# Reading a nanobody interface through its substitutions

How does a binder fit a surface where greasy aromatic rings lie beside an acidic side chain? The rings invite nonpolar packing, while the charge needs water or a polar partner. This is the problem posed by a site on an Activator of Hsp90 ATPase homologue 1/2-like C-terminal domain-containing protein from Candidatus Chisholmbacteria.

Target sequence: MLMNTIKRSFFIRAARHDVWNALVDPKILAAWGAGPARMSARKGAKFSLWGGDIFGKNVEVVKEKKLVQEWSAKAWEKPSKATFVFKLEKLGTKIELTQTGVPKQEYVSYRDGWQDSYFEPLKSYLEERGGDPGFEHHQGG

Starting nanobody: QVQLVESGGGLVQAGGSLRLSCAASGSSGNFYRMGWYRQAPGKQRELVAAISGFGITRYADSVKGRFTLSRDNAKNTVYLQMNSLKPEDTAVYYCNVEGLTEYWGQGTQVTVSS

Predicted structure:
Amino acid sequence: MLMNTIKRSFFIRAARHDVWNALVDPKILAAWGAGPARMSARKGAKFSLWGGDIFGKNVEVVKEKKLVQEWSAKAWEKPSKATFVFKLEKLGTKIELTQTGVPKQEYVSYRDGWQDSYFEPLKSYLEERGGDPGFEHHQGG
Amino acid sequence: QVQLVESGGGLVQAGGSLRLSCAASGSSGNFYRMGWYRQAPGKQRELVAAISGFGITRYADSVKGRFTLSRDNAKNTVYLQMNSLKPEDTAVYYCNVEGLTEYWGQGTQVTVSS
């Protein structure tokens, strides 16, 4: 049961709105390495990442605070659920990820994929842009 | 423009091993999917093994446990280690990579004698 749940925490030195946009704008998703992407910030909208290798729909969308997505791959009988919670911190944004319902045989691959294929490329992209113009204490928290 | 250089095919006795490699070169290094397909005479091309953009490796049922796919991102190279080969593995094996567009290798023959 619990072996199908992935929990990870990531810190990015970027404004919360920039982190948010990088997860819900298909052009930005493609720019940091999750493309080709179809995505929007609408509850119920279907999405695809990496040309359809990962697909699903947005279940809950709270702008810049929380994103809940169904995540599926081709051979899966039912989707997993990926929950992203975005927290403003002094020098950036903390993202707490919880993914439930990952097939047991794919747990290690997905755990490592979050680090290697999602958050490290995302972090590199956003932090190489200098945390965007005006990032410092412009977010009240 | 992407060029694919395949190597490692050949003739081998049943029960033997081969290691295929495919190096992708060119202007684009953003390949989110890399892998191998095969086609036996008179049959449709079928997936053998592929690694996805999220890093998930998938295998055809007929090769699970015998073939291992690996990737060297620094070299843009994908490898297929083929162990416990059977005559039914005889086919032309094609490298496939996908980024902004899809590319195919020219194919390499694998022949497994009984």
């Amino acid at each position: 049961m619990l072996m199908n749940t992935i929990k990870r925490s990531f810190f990015i030195r970027a404004a919360r709105h920039d982190v948010w946009n990088a997860l819900v704008d298909p052009k930005i998703l493609a720019a940091w390495g999750a493309g080709p992407a179809r995505m929007s910030a609408r509850k119920g909208a279907k999405f695809s990442l990496w040309g359809g290798d990962i697909f699903g729909k947005n279940v809950e969308v709270v702008k810049e605070k929380k994103l809940v997505q169904e995540w599926s791959a081709k051979a899966w009988e039912k989707p997993s659920k990926a929950t992203f919670v975005f927290k403003l911190e002094k020098l950036g944004t903390k993202i707490e990820l919880t993914q439930t319902g990952v097939p047991k045989q794919e747990y290690v691959s997905y755990r490592d994929g979050w680090q290697d294929s999602y958050f490290e490329p995302l972090k590199s992209y956003l932090e190489e842009r200098g945390g965007d113009p005006g990032f410092e204490h412009h977010q009240g928290g | 423009q992407v060029q694919l250089v395949e190597s490692g095919g050949g003739l081998v006795q049943a029960g033997g091993s081969l290691r295929l490699s495919c190096a992708a070169s060119g202007s684009s290094g953003n390949f989110y999917r890399m892998g191998w397909y095969r086609q036996a005479p008179g049959k449709q091309r079928e997936l053998v093994a592929a690694i996805s953009g999220f890093g998930i490796t998938r295998y055809a049922d007929s090769v699970k446990g015998r073939f291992t796919l690996s990737r060297d991102n620094a070299k843009n190279t994908v490898y297929l280690q083929m162990n416990s080969l059977k005559p039914e593995d005889t086919a032309v094996y094609y490298c496939n990579v996908e980024g902004l567009t899809e590319y195919w290798g020219q194919g390499t023959q694998v022949t497994v004698s009984s």

Every structure here, and every gain, loss or tie in binding, is computed rather than measured. Nanobody numbering is sequential, and all substitutions are in the binder.

Initially, binder Y32 and R33 in CDR1 meet the target's loops and D53, respectively. In CDR2, binder F54 lies among target W50, W71, Y110, G113 and W114. Each candidate is compared with the template, the best design so far.

## G53F

Binder G53 in CDR2 hydrogen-bonds through its backbone to target D53. What does phenylalanine do here?

By the model, the candidate is far less likely to bind. No reliable pose emerges, perhaps because the ring has no room.

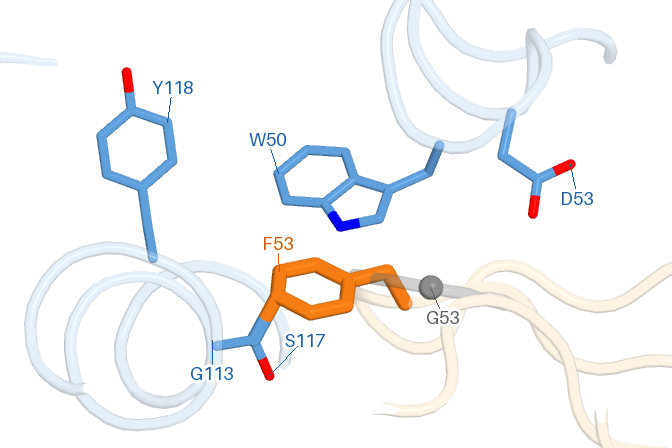
G53F near target W50, D53 and S117, with old side chains gray, new ones orange and target residues blue. Only one of the repeated predictions is pictured each time, with dashes for its possible hydrogen bonds; a bond that most other predictions lack is treated as absent in the text.

## S52F

Binder S52 in CDR2 rests against target D53. How does phenylalanine compare?

Binding becomes far more likely, by the model, and S52F enters the template. The ring still meets D53, while binder F54 gains target I54, G55 hydrogen-bonds to target S117, and R58 forms a salt bridge with target E106. The benefit may come from reseating the loop.

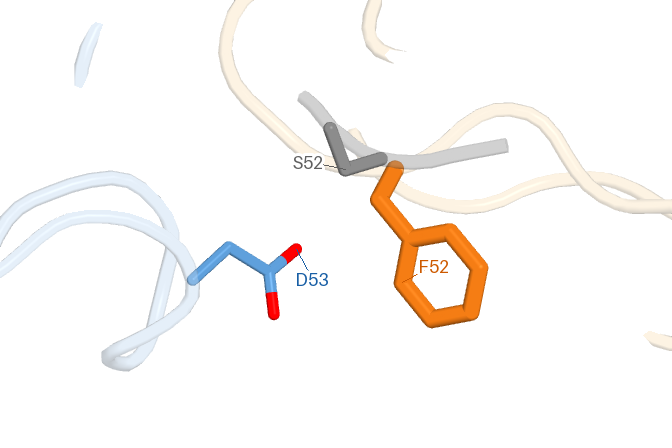
S52F beside target D53.

## F52H

Binder F52 packs against target D53. What happens with histidine?

The model rates this candidate far less likely to bind. H52 only grazes D53, suggesting that the smaller, more polar ring supports this arrangement poorly.

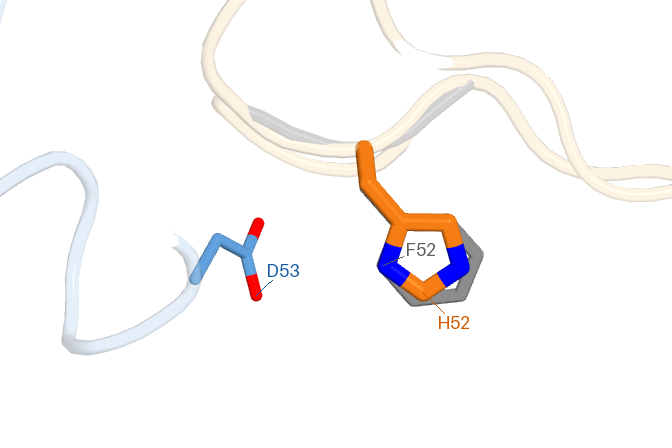
F52H beside target D53.

## G53L

Binder G53 still makes its backbone bond to target D53. What follows from leucine?

The candidate is less likely to bind, by the model. L53 reaches target W50, but the bond disappears and binder F54 loses target I54 and Y118. As with phenylalanine, bulk probably disturbs a close fit.

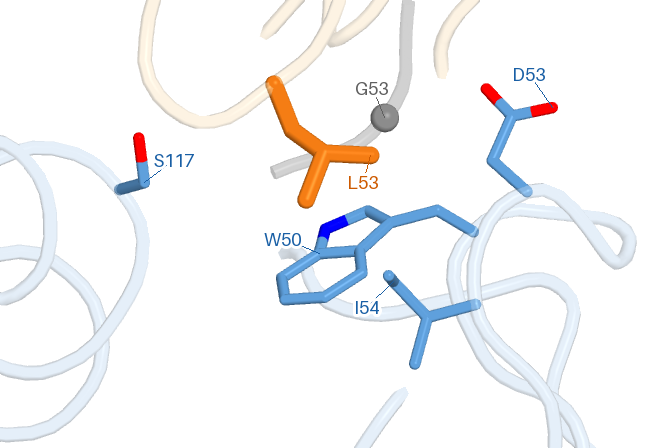
G53L among target W50, D53, I54 and S117.

## Y32W, F52G and R58H

Binder Y32 touches target P36, W50 and G51, F52 touches target D53, and R58 in CDR2 pairs with target E106. How does replacing them together turn out?

The model finds binding more likely, and all three substitutions join the template. In a shifted pose, binder W32 covers target A30, G33, G35 and P36, where small residues plausibly let a broad ring lie close. G52 brushes target W50, H58 hydrogen-bonds to target D53, and binder L100 gains target A31. Binder G53 loses its backbone bond. No single substitution can take the credit.

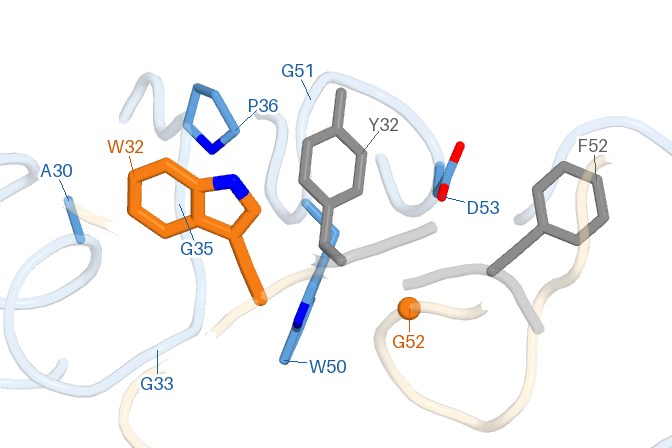
Y32W and F52G near target A30, G33, G35, P36, W50 and D53.

## W32I

Binder W32 spans target A30, G33, G35 and P36. What does isoleucine make of this patch?

Predicted binding is far less likely. I32 keeps only P36, the pose moves, and binder H58 loses target D53. A branched chain apparently cannot replace the flat indole.

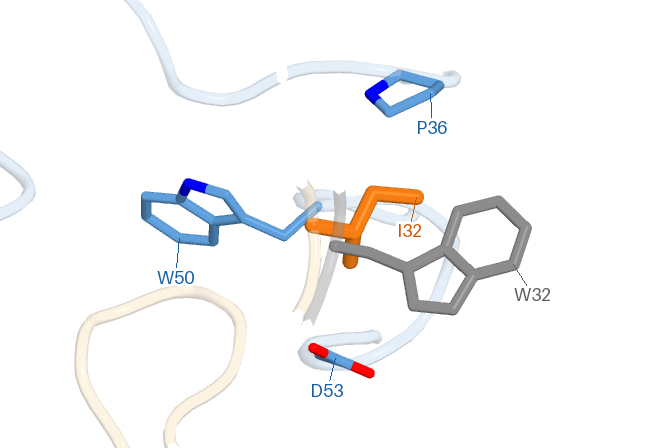
W32I near target P36, W50 and D53, with the old binder laid onto the new pose.

## G29M

Binder G29 in CDR1 skims target P121. What effect does methionine have?

The candidate is modelled as less likely to bind. M29 finds no lasting partner, and binder F54 loses target Y118. Glycine's flexibility may matter, though the contacts leave the cause unclear.

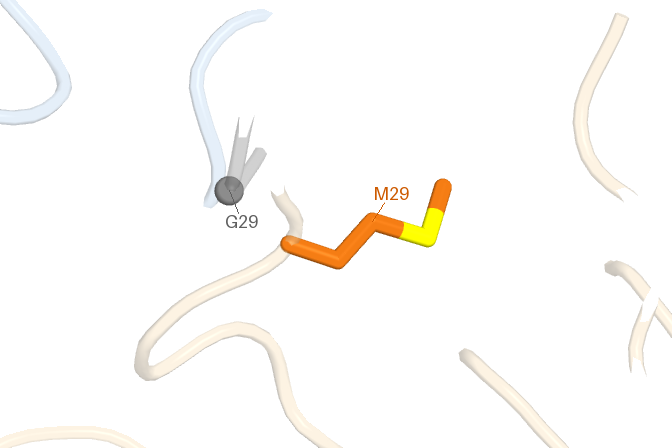
G29M, with no target residue close enough to draw.

## N30E, H58L and L100P

Binder N30 in CDR1 touches target W32, H58 bonds to target D53, and L100 in CDR3 rests on target A30 and A31. How does this combination fare?

By the model, binding is far less likely. None of the replacements holds a contact, and the shifted pose takes binder W32 off target A30, G33 and G35. The blame cannot be apportioned.

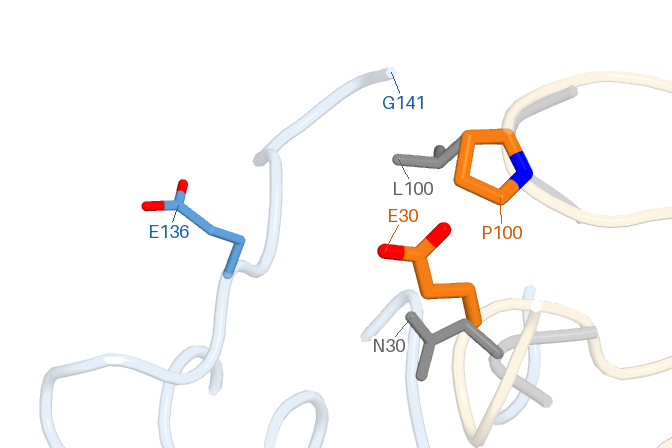
N30E and L100P with target E136 and G141, the old binder laid onto the new pose.

## G52Y

Binder G52 just brushes target W50. What does tyrosine bring?

The model makes this candidate far less likely to bind, although Y52 packs against target D53. Phenylalanine helped in an earlier template, so the changed surroundings or the added hydroxyl may be responsible.

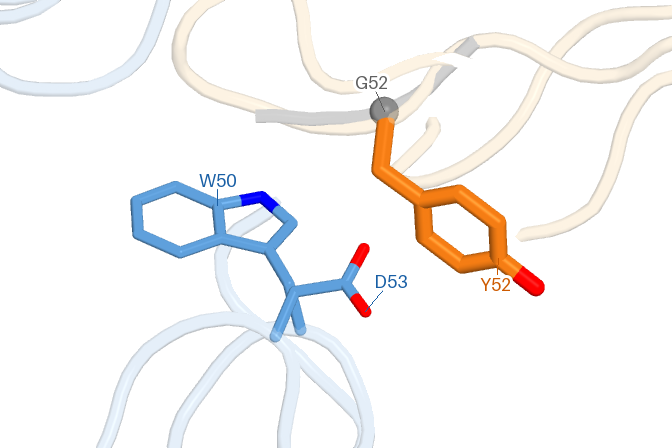
G52Y beside target W50 and D53.

## L100G

Binder L100 lies against target A30 and A31. What happens without its side chain?

Binding is far less likely, according to the model. G100 has no stable contact, and binder W32 trades target A30, G33 and G35 for W50. Leucine probably both covers the alanines and helps position the tryptophan.

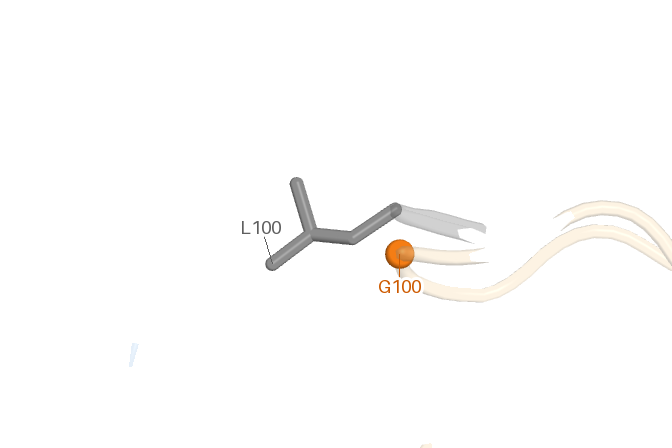
L100G, the old binder laid onto the new pose, with no target residue close enough to draw.

## S28E, F54G and L100Y

Binder S28 in CDR1 has no regular partner, F54 fills the target's aromatic pocket, and L100 covers target A30 and A31. What is the joint effect?

The candidate is far less likely to bind, by the model, and has no dependable pose. Emptying the pocket is a plausible cause, but is not tested alone here.

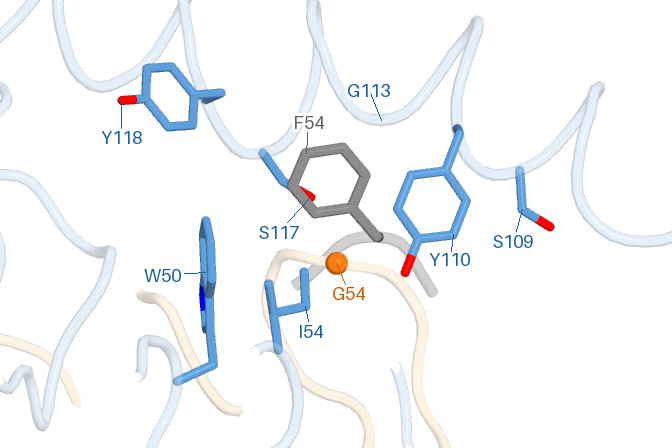
F54G near target W50, I54, Y110 and Y118, with the variant laid onto the earlier pose.

## S28R

Binder S28 makes no sustained target contact. What does a positive charge do?

The modelled likelihood of binding is about unchanged, and the template stays. R28 also finds no partner, probably remaining in solvent.

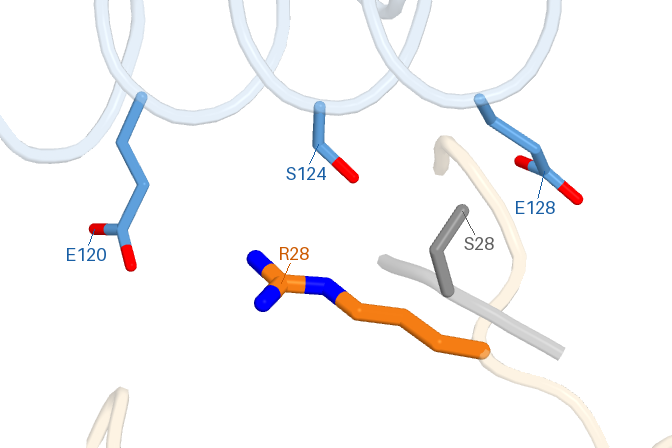
S28R with target E120, S124 and E128.

## G53S, I56L and L100N

Binder G53 grazes target W50 and S117, I56 in CDR2 touches target D53 and I54, and L100 meets target A30 and A31. Where do these substitutions lead?

They leave the candidate far less likely to bind, by the model. S53 hydrogen-bonds to target D53, N100 bonds to target A30's backbone, and L56 moves to target E106, S109 and Y110. Binder W32 leaves target A30, G33 and G35 as the pose shifts, a loss the new bonds apparently cannot offset.

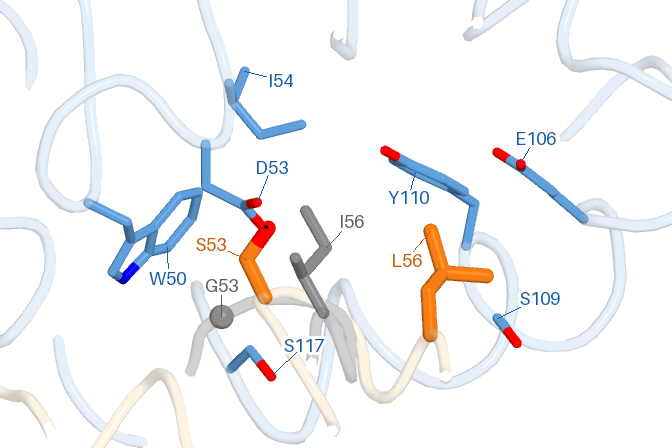
I56L and G53S near target W50, D53, E106, S109 and Y110.

## H58N

Binder H58 hydrogen-bonds to target D53. How does asparagine, another donor, compare?

The model judges binding far less likely. N58 holds no contact, the pose changes, and binder W32 loses target A30 and G33. Histidine's reach and geometry may matter beyond its polarity.

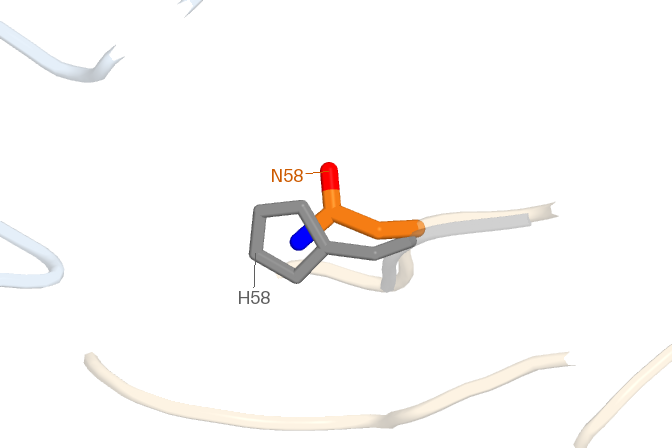
H58N, the old binder laid onto the new pose, with no target residue close enough to draw.

## F31D, W32A and F54L

In CDR1, binder F31 skims target G33 and W32 covers the patch around it, while F54 occupies the pocket. What comes of replacing these aromatics?

This candidate is far less likely to bind, by the model. D31 packs against target G35, which A32 scarcely reaches. L54 stays in the pocket but loses target S117. Reduced nonpolar coverage may be responsible, though the effects are entangled.

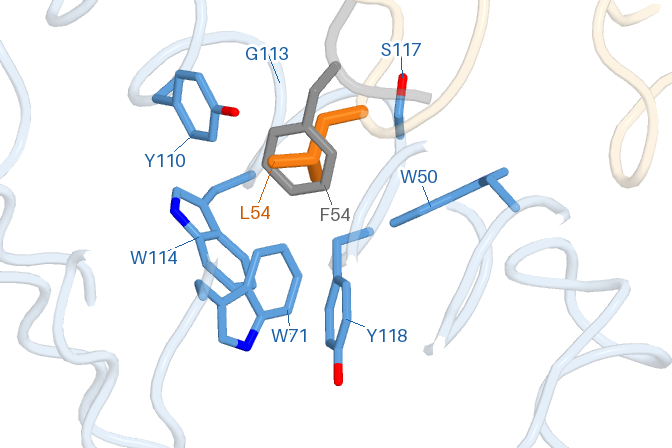
F54L among target W50, W71, Y110, W114 and Y118.

## F54I

Binder F54 contacts target W50, W71, Y110, G113, W114, S117 and Y118, with a backbone bond to S117. How does isoleucine perform?

Modelled binding becomes far less likely. The isoleucine keeps much of the pocket and adds target I54, but loses S117 and Y118. Like leucine, it probably lacks the ring's shape and reach.

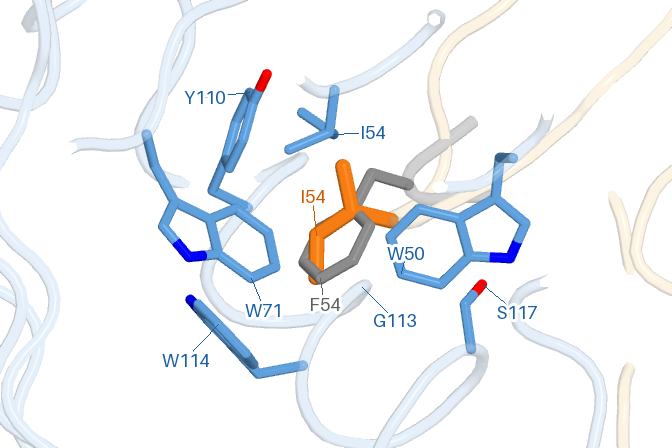
F54I among target W50, I54, W71, Y110, W114 and S117.

## W32G

Binder W32 lies across target A30, G33, G35 and P36. What results from glycine?

By the model, the candidate is far less likely to bind. G32 merely skims target G35, P36, W50 and G51, the pose shifts, and binder H58 loses target D53. As with isoleucine, losing the indole seems to unsettle both loops.

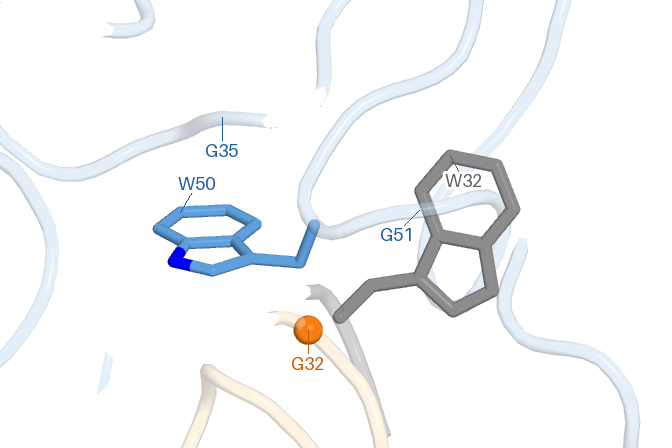
W32G near target G35, W50 and G51, with the old binder laid onto the new pose.

## What this target wants

The best design carries Y32W, S52G (by way of phenylalanine) and R58H. By the model, it is far more likely to bind than the start, and its interface is confidently predicted.

Final nanobody: QVQLVESGGGLVQAGGSLRLSCAASGSSGNFWRMGWYRQAPGKQRELVAAIGGFGITHYADSVKGRFTLSRDNAKNTVYLQMNSLKPEDTAVYYCNVEGLTEYWGQGTQVTVSS

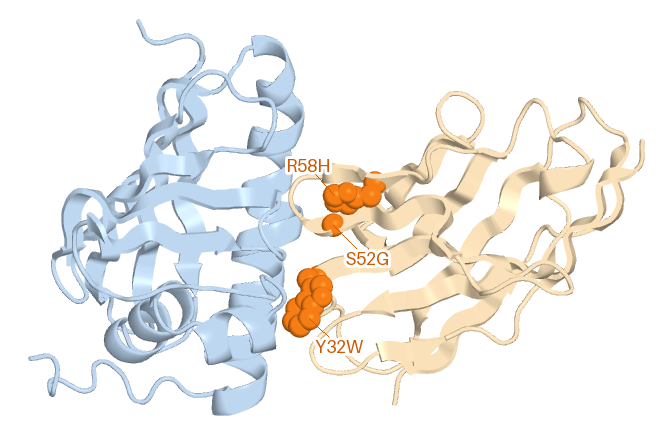
The final complex, with target pale blue, binder pale orange and side chains differing from the start as orange spheres.

The predictions favor phenylalanine at binder position 54 for the aromatic pocket, tryptophan at 32 across target A30, G33, G35 and P36, and leucine at 100 against target A30 and A31. Around target D53, they favor histidine at binder position 58, alongside the salt bridge from binder R33 and packing from I56, neither tested alone.

They also favor keeping glycine at binder positions 29 and 53, and at 52 in this pose, while 28 tolerates arginine. They weigh against shrinking the aromatic anchors, crowding CDR2, or accepting new hydrogen bonds at the cost of the tryptophan's packing.